An antibody Fv against holo-[acyl-carrier-protein] synthase

A tryptophan on a loop, just after a glycine and just before two acidic residues, marked this site on the holo-[acyl-carrier-protein] synthase of Candidatus Cloacimonadota. The binder was an antibody Fv, numbered sequentially along each chain. All structures were computer models, and all binding outcomes were predicted from them rather than measured.

Target sequence: MIYGIGTDIVKVARLQKSMEQNARVAEKLFTEAEIQYCESRAAKYQSYAARFAAKEAVMKALGTGWDERVHWQNIEIIKPEDSAPYVVLHNDTKAFAHEQAIGKIHLSISHEKDYATAFVVIEKTNS

Starting binder: VH: EVQLQQSGTVLARPGASVKMSCEASGYNDLVGFYHWVKQRPGQGLEWIGAILPLTGETSYIQKFKGKAKLTAVTSTTSVYMELSSLTNEDSAVYYCTLHDHEDGDIYWGQGTLVTVSA VL: EIVLTQSPVTLSVTPGDSVSLSCRASRDVFRSLHWFQQTSHESPRLLIKYANRLASGIPSRFSGSGSGTDFTLSINSVETEDFGMYFCQQLYSRIVTFGGGTKLEIK

Backbone model:
């Protein structure tokens, strides 16, 4: 059973401009692990944009609004060397997901030079 | 010490458009969300929409889709709202607000008075 | 859209009285409800965030309670500067809504 779905698209150049104009943007949006990964990539702003799109897609799939239940730092995108990226929830976002009986979170990311997009499907645990 | 400064009073004719601004000072974080709120004289608060300056992403309540257009400039922490096809019902004070995601505080601008008259 | 219904519409009291203002949501908003005060023609200001957390710089005579659909703003021993409008707001949905407001006026 599907709990929710979400999608988002991010213009790479706009995110890049914001991040270059204010160094604190990266620290507010991304975990240290995410920053280390993105900074290791030749097209680092594509990697940043992909992660931001993924975080937004997760928030939309959770159906959260403008409150503290979902923060950028609480939705971490992990990319193992030999497998597809996946989502880890932290803190109040993890607690909210648990209370809503949220199951598996499926993530798909696609990007090209100018745009990154993400699609998320969240399963509901039947119990 | 966060302050939101809004642009000045607007006098407009029916059918015209108006663009108003909101600029944050003492705020150095572009990941906050800016919201716009309408208040007619003697009336309650009506949410219009929100914008994330970082990406330009917007959300609007259905009543204001096509009526209001929110934009942002990433280099100056300035946001704008344009109202089109003005009528007497658009005469109101328009507030911008900034939501600080770190502590959950909400800051209000001083409001922009729009008066629409023939 | 989530409808917030505030009651009473008007509350007339004498300074020193203690009062409670109600906000009811049309669906569960958990604790994602804020309270604002608006005195005179000035901008609203945040009183209570997330149902029960006092905003910075707000006197402790203000308090909030509730979760889900029923919320209360309490003012212990109303002072003359407290008269004005009070609004609740939910941030649970990406489409934000306000209550219709409660006018607190001097008897």
């Amino acid at each position: 059973m599907i709990y929710g779905i979400g999608t988002d698209i991010v213009k790479v150049a706009r995110l890049q401009k914001s991040m270059e104009q204010n160094a604190r943007v990266a620290e507010k949006l991304f975990t240290e692990a995410e920053i280390q990964y993105c900074e290791s990539r030749a097209a680092k702003y594509q990697s940043y944009a992909a992660r931001f799109a993924a975080k937004e897609a997760v928030m939309k799939a959770l159906g959260t609004g403008w409150d503290e239940r979902v923060h950028w730092q609480n939705i971490e995108i992990i990319k193992p060397e030999d497998s597809a990226p996946y989502v880890v929830l932290h803190n109040d976002t993890k607690a909210f997901a648990h209370e809503q009986a949220i199951g598996k979170i499926h993530l798909s990311i696609s990007h090209e030079k100018d745009y990154a997009t993400a699609f998320v499907v969240i399963e509901k645990t039947n119990s | 010490e966060v302050q939101l400064q809004q642009s000045g009073t607007v006098l407009a004719r029916p059918g015209a458009s108006v663009k108003m601004s909101c600029e944050a000072s003492g705020y150095n974080d572009l990941v906050g969300f800016y919201h716009w709120v309408k208040q007619r004289p003697g009336q309650g608060l009506e949410w219009i929409g929100a914008i994330l300056p970082l990406t330009g992403e917007t959300s609007y309540i259905q009543k204001f889709k096509g009526k209001a257009k929110l934009t942002a400039v990433t280099s100056t922490t300035s946001v704008y709202m344009e109202l089109s096809s003005l009528t007497n019902e658009d005469s109101a004070v328009y507030y911008c607000t900034l939501h600080d995601h770190e502590d959950g505080d909400i800051y209000w601008g001083q409001g922009t008075l729009v008066t629409v008259s023939a | 859209e989530i409808v917030l219904t505030q009651s009473p519409v008007t509350l007339s009291v004498t300074p020193g009285d203690s009062v409670s203002l109600s906000c009811r949501a049309s669906r569960d908003v958990f604790r994602s409800l804020h309270w604002f005060q608006q005195t005179s023609h000035e901008s609203p200001r945040l009183l209570i965030k997330y149902a029960n957390r006092l905003a910075s710089g707000i006197p402790s005579r203000f308090s909030g309670s509730g979760s889900g659909t029923d919320f209360t703003l309490s003012i212990n021993s109303v002072e003359t500067e407290d008269f004005g409008m009070y609004f609740c707001q939910q941030l649970y949905s990406r489409i934000v809504t306000f209550g219709g407001g409660t006018k607190l006026e001097i008897k």

That tryptophan, target W66, lay against heavy F33, H35, A50 and S59 and light L91, R94 and V96. Light CDR-L2 met the target's acidic D67 and E68, while heavy CDR-H2 reached toward target L15, L29 and F52. Each variant was built on the best design so far, the working design, and compared with it.

A mutation was made in light CDR-L2: Y50I. The predicted outcome for binding was essentially no change. The tyrosine had rested on target D67 and E68 and hydrogen-bonded to the E68 backbone. Isoleucine could not make that bond, but its packing against target E68 and R69 may have compensated. Tyrosine was retained.

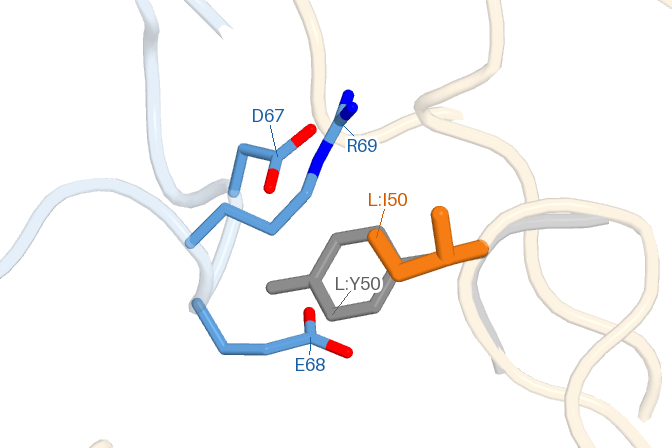
Light Y50I near target D67, E68 and R69, with the old binder laid onto the new pose, the old side chain gray, the new orange and target residues blue. Dashes in these pictures mark polar contacts in a single prediction; the description keeps to bonds found in a majority of the models.

Bearing heavy V31Y and T55K with light Y50D and R94L, the binder was predicted to bind less strongly. Heavy K55 formed a salt bridge with target D8, and heavy Y31 traded target L29 for V25. Light D50, however, put a negative charge beside target D67, and light R53 lost its salt bridge to target E68. Repulsion was a plausible cause, though no single mutation could be blamed. All were discarded.

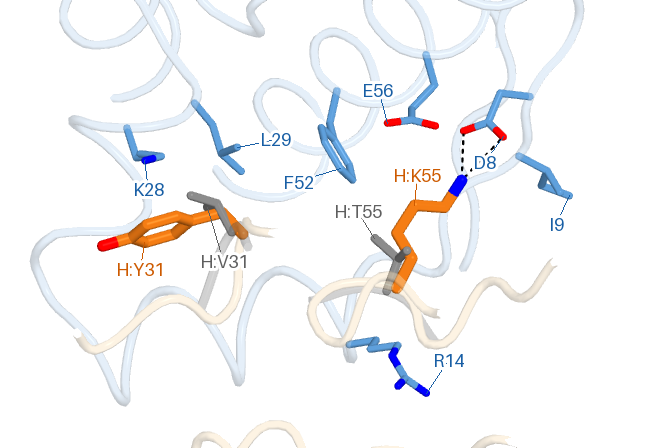
Heavy T55K and V31Y with target D8, R14, K28, L29 and F52.

Heavy T55V, in CDR-H2, pushed predicted binding upward. Threonine had lain against target F52, with a backbone hydrogen bond to target R14. Valine gave up that bond but touched both L15 and F52. Replacing a hydroxyl with a methyl group probably suited this hydrophobic patch. Elsewhere, light R94 gained a salt bridge to target E56. The variant became the working design.

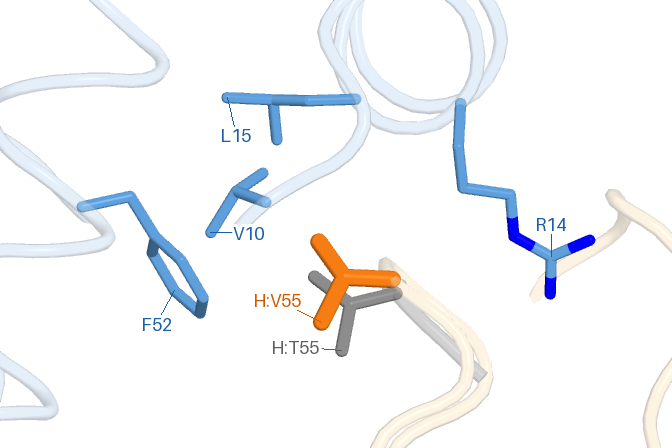
Heavy T55V with target V10, R14, L15 and F52.

For the heavy G56E variant, predicted binding persisted about unchanged. Glycine had only grazed target R14, and glutamate did likewise. Opposite charges offer little unless they can approach closely, and no salt bridge formed. Glycine stayed.

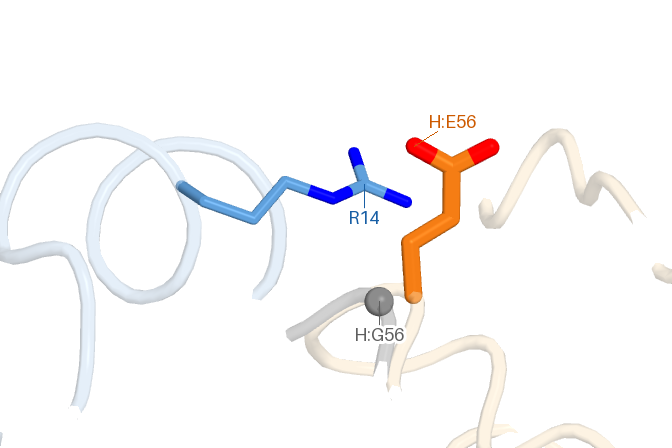
Heavy G56E beside target R14.

With heavy L30Y and S59A and light Y50G and V96F, the modelled interface bound much as before. In CDR-H1, heavy Y30 settled against target N22, which leucine had hardly reached, while heavy position 59 remained marginal. Light G50 surrendered most of its contact with the acidic loop, and light F96 and L91 lost hold of target W66. Gains and losses may have cancelled, and none of these mutations was kept.

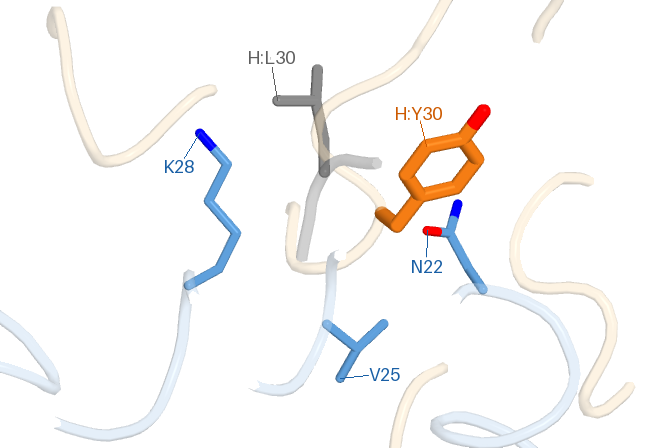
Heavy L30Y with target N22, V25 and K28.

Computationally, the binder carrying heavy L54F compared unfavorably with the working design. Leucine had nestled among target L15, S18, L29 and F52. Phenylalanine kept only the packing and backbone hydrogen bond with S18, suggesting that its rigid ring was too bulky for the space. Leucine was retained.

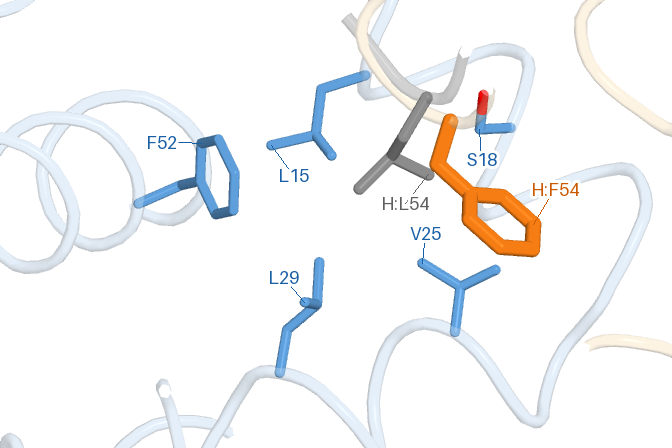
Heavy L54F with target L15, S18, V25, L29 and F52.

A mutation was made in light CDR-L1: F30W. Predicted binding stayed about level. Phenylalanine had touched target R69 and F96, whereas tryptophan touched E68 and R69. The larger ring apparently exchanged one surface for another without profit, and it was not adopted.

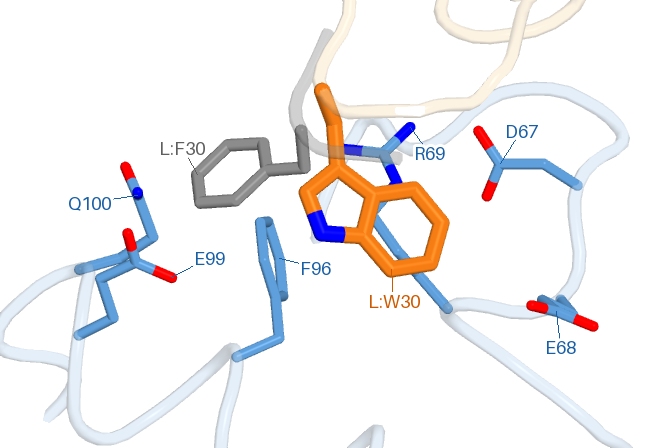
Light F30W with target E68, R69, F96 and nearby residues.

Bearing heavy V55Y and H101K with light Y50R and Y92L, the binder was predicted to bind far less strongly. Light R50 paired with target E68, and heavy K101 added a hydrogen bond to the target D67 backbone. But heavy Y55 left target L15 and F52, and light L92 lost target G65 and F96. The pose shifted, separating heavy F33 and L52 from target W72. The new polar contacts seemingly could not repay the lost packing, though the individual effects were unresolved. The variant was dropped.

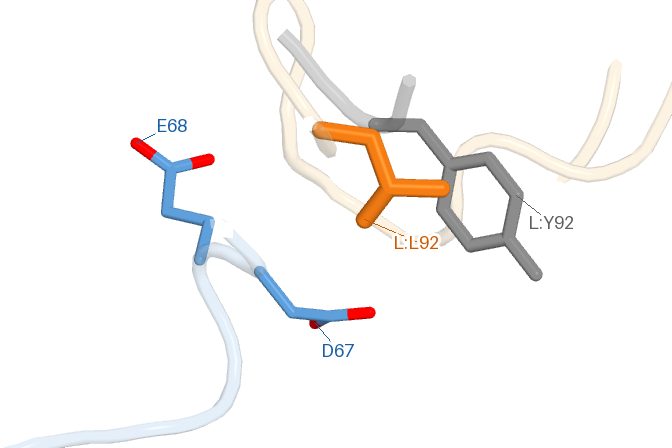
Light Y92L, with the old binder laid onto the new pose and target D67 and E68 drawn.

Light R53S, in CDR-L2, pushed computed binding downward. Arginine had formed a salt bridge with target E68, while the short, neutral serine made no lasting contact. The acidic loop probably benefited from a positive partner long enough to reach it, and arginine stayed.

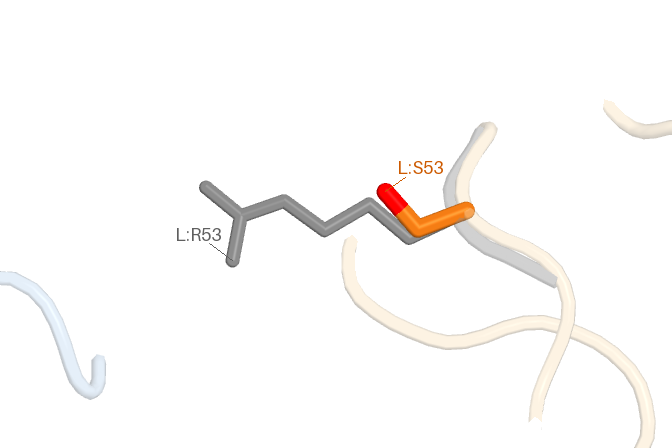
Light R53S, with the old binder laid onto the new pose and no target residue near enough to draw.

For the heavy F33L variant, predicted binding improved. This CDR-H1 phenylalanine had touched both target W66 and W72. Leucine kept only W66, and heavy H101 took up W72, while heavy H35 and A50 came away from W66. The smaller side chain may have let its neighbors settle better, although the contacts alone did not explain the gain. The mutation joined heavy T55V in the working design.

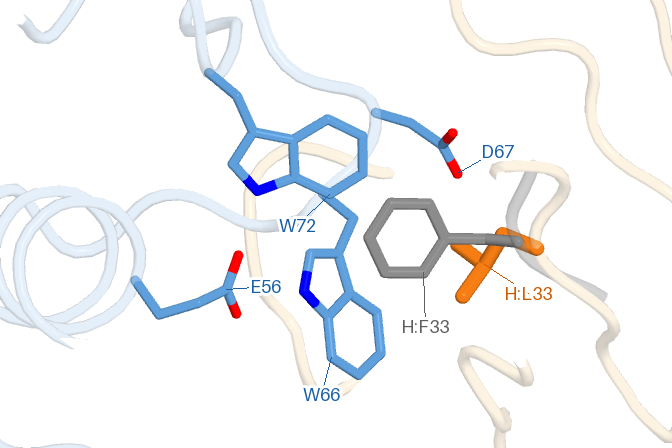
Heavy F33L with target E56, W66, D67 and W72.

With heavy E102D, in CDR-H3, the modelled interface bound no differently to speak of. Glutamate had scarcely touched target K28, and aspartate formed a salt bridge with it. The cost of stripping water from both charges may have offset their attraction. The working design was unchanged.

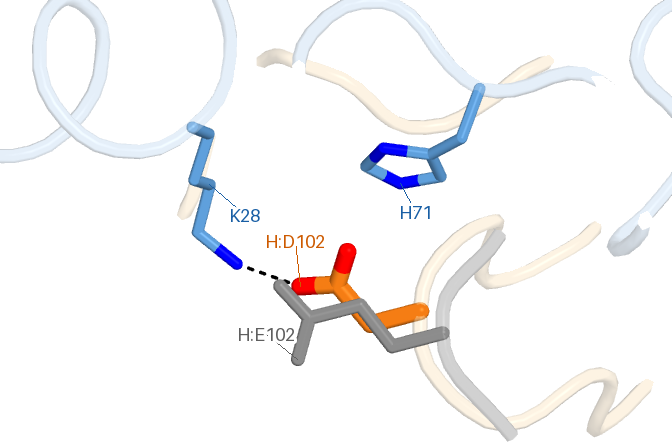
Heavy E102D with target K28 and H71.

Computationally, the binder carrying light Y50L fared worse than the working design. Tyrosine, by now hydrogen-bonded to the target D67 backbone, gave way to packing on target E68 and R69. Isoleucine had made similar contacts without penalty in an earlier background, so the contacts did not settle why leucine differed. Tyrosine remained.

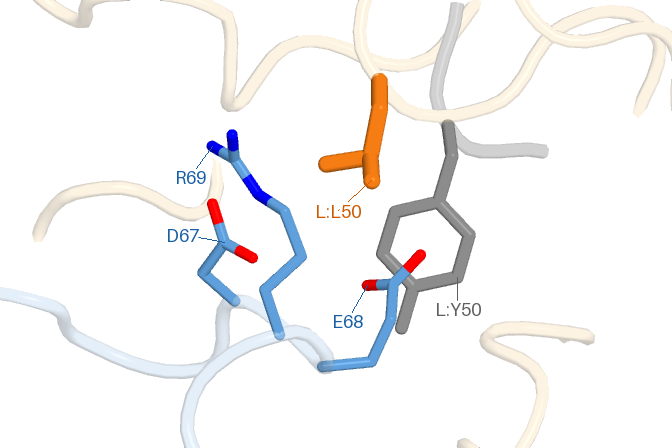
Light Y50L with target D67, E68 and R69.

A mutation was made in light CDR-L3: R94I. The predicted outcome was a decline. Despite the like charge of target K60, arginine had formed a salt bridge with target E56 and lain along K60, G65 and W66. Isoleucine merely brushed target T64 and G65. Both reach and charge probably mattered, and arginine was kept.

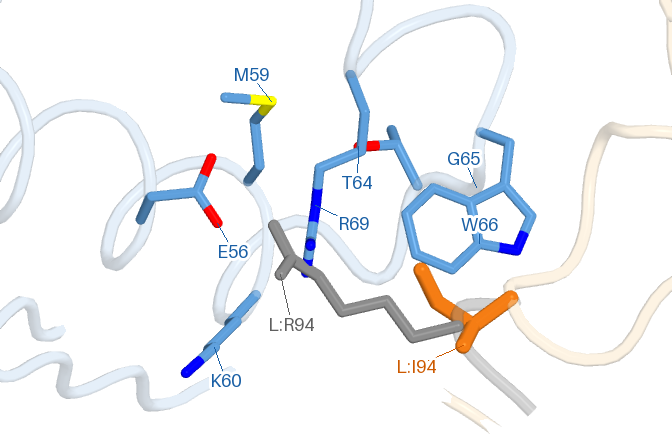
Light R94I with target E56, K60, T64, G65 and W66.

Bearing heavy E57I, in CDR-H2, the binder was predicted to bind far more weakly. Glutamate had sat close to the like charges of target D8 and E56. Isoleucine removed that apparent conflict and touched target F52, but heavy L54 lost target L15 and F52. The mutation may have disturbed the seating of the loop, though the contacts explained the size of the loss poorly. It was rejected.

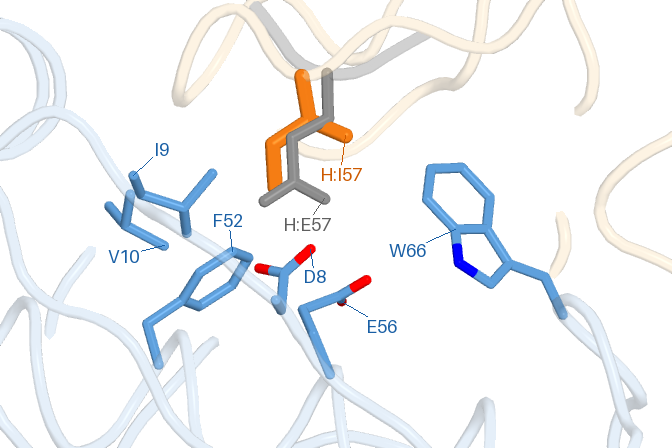
Heavy E57I with target D8, F52, E56 and nearby residues.

Heavy L52V, in the same loop, drove predicted binding sharply downward. Valine still touched target W66 and W72, as leucine had, but the pose shifted. Heavy P53 lost its backbone hydrogen bond to target R14, and heavy L54 left target L15 and F52. Leucine's extra length probably set the spacing that let the loop meet both surfaces, and it stayed.

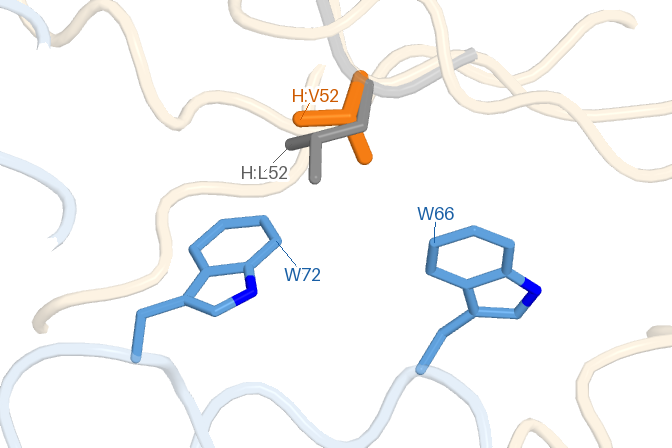
Heavy L52V with target W66 and W72, the old binder laid onto the new pose.

For the light F30K variant, computed binding deteriorated greatly. Phenylalanine had rested on target F96 and Q100. Lysine exchanged these for a salt bridge with target E99, and heavy L54 and V55 both lost target L15. Since tryptophan had been tolerated, a broad aromatic face seemed more useful here than a charge. Phenylalanine was kept.

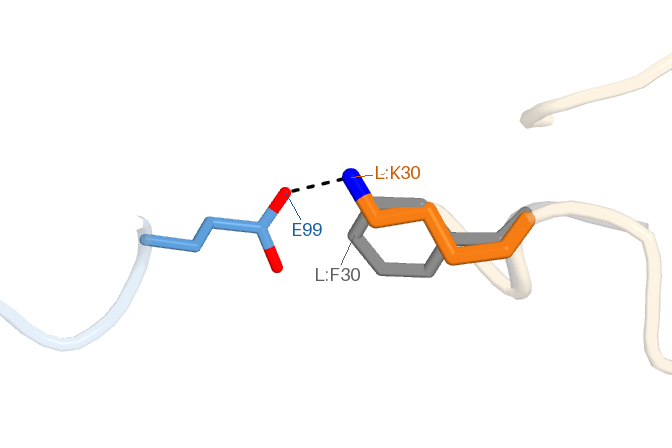
Light F30K with target E99.

With heavy L54V, H101F and E102D and light S93T, the modelled interface bound better. Heavy F101 gave up histidine's hydrogen bond to the target W66 backbone but laid a nonpolar ring against W66 and W72. Heavy D102 paired with target K28, and light T93 remained peripheral. Heavy V54 kept only its backbone bond to target S18, so leucine's packing there was dispensable in this combination. Aspartate alone had made little difference, and no single mutation could be credited. All were carried forward.

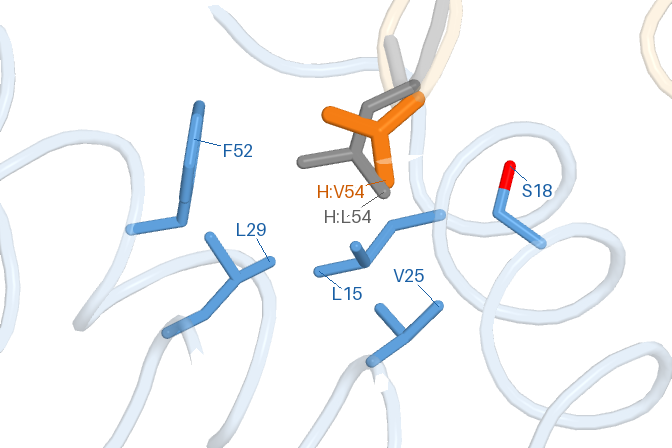
Heavy L54V with target L15, S18, V25, L29 and F52.

This variant was the best overall and was predicted, with a confidently modelled interface, to bind far better than the start. It carried heavy F33L, L54V, T55V, H101F and E102D and light S93T.

Final binder: VH: EVQLQQSGTVLARPGASVKMSCEASGYNDLVGLYHWVKQRPGQGLEWIGAILPVVGETSYIQKFKGKAKLTAVTSTTSVYMELSSLTNEDSAVYYCTLHDFDDGDIYWGQGTLVTVSA VL: EIVLTQSPVTLSVTPGDSVSLSCRASRDVFRSLHWFQQTSHESPRLLIKYANRLASGIPSRFSGSGSGTDFTLSINSVETEDFGMYFCQQLYTRIVTFGGGTKLEIK

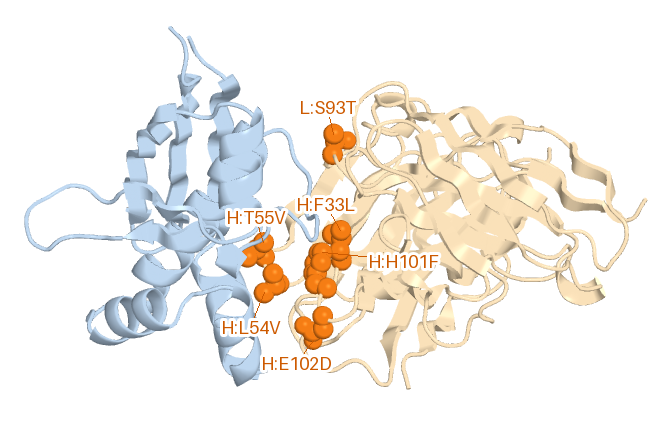
The final complex, with the target pale blue, the binder pale orange and side chains differing from the start as orange spheres.

The predictions favored well-fitted nonpolar side chains around target W66 and W72: leucine at heavy 33 and 52 and, as part of a combination, phenylalanine at heavy 101. They also favored valine at heavy 55 against target L15 and F52, and an aromatic ring at light 30 near target R69. Arginines at light 53 and 94 were preferred opposite target E68 and E56. Tyrosine at light 50 was never bettered, and glutamate at heavy 57 was worth keeping despite its acidic neighbors.

The models argued against shortening heavy 52, placing a bulky ring at heavy 54, making heavy 57 hydrophobic or removing either arginine. They did not reward a new salt bridge by itself, least of all when it replaced aromatic packing.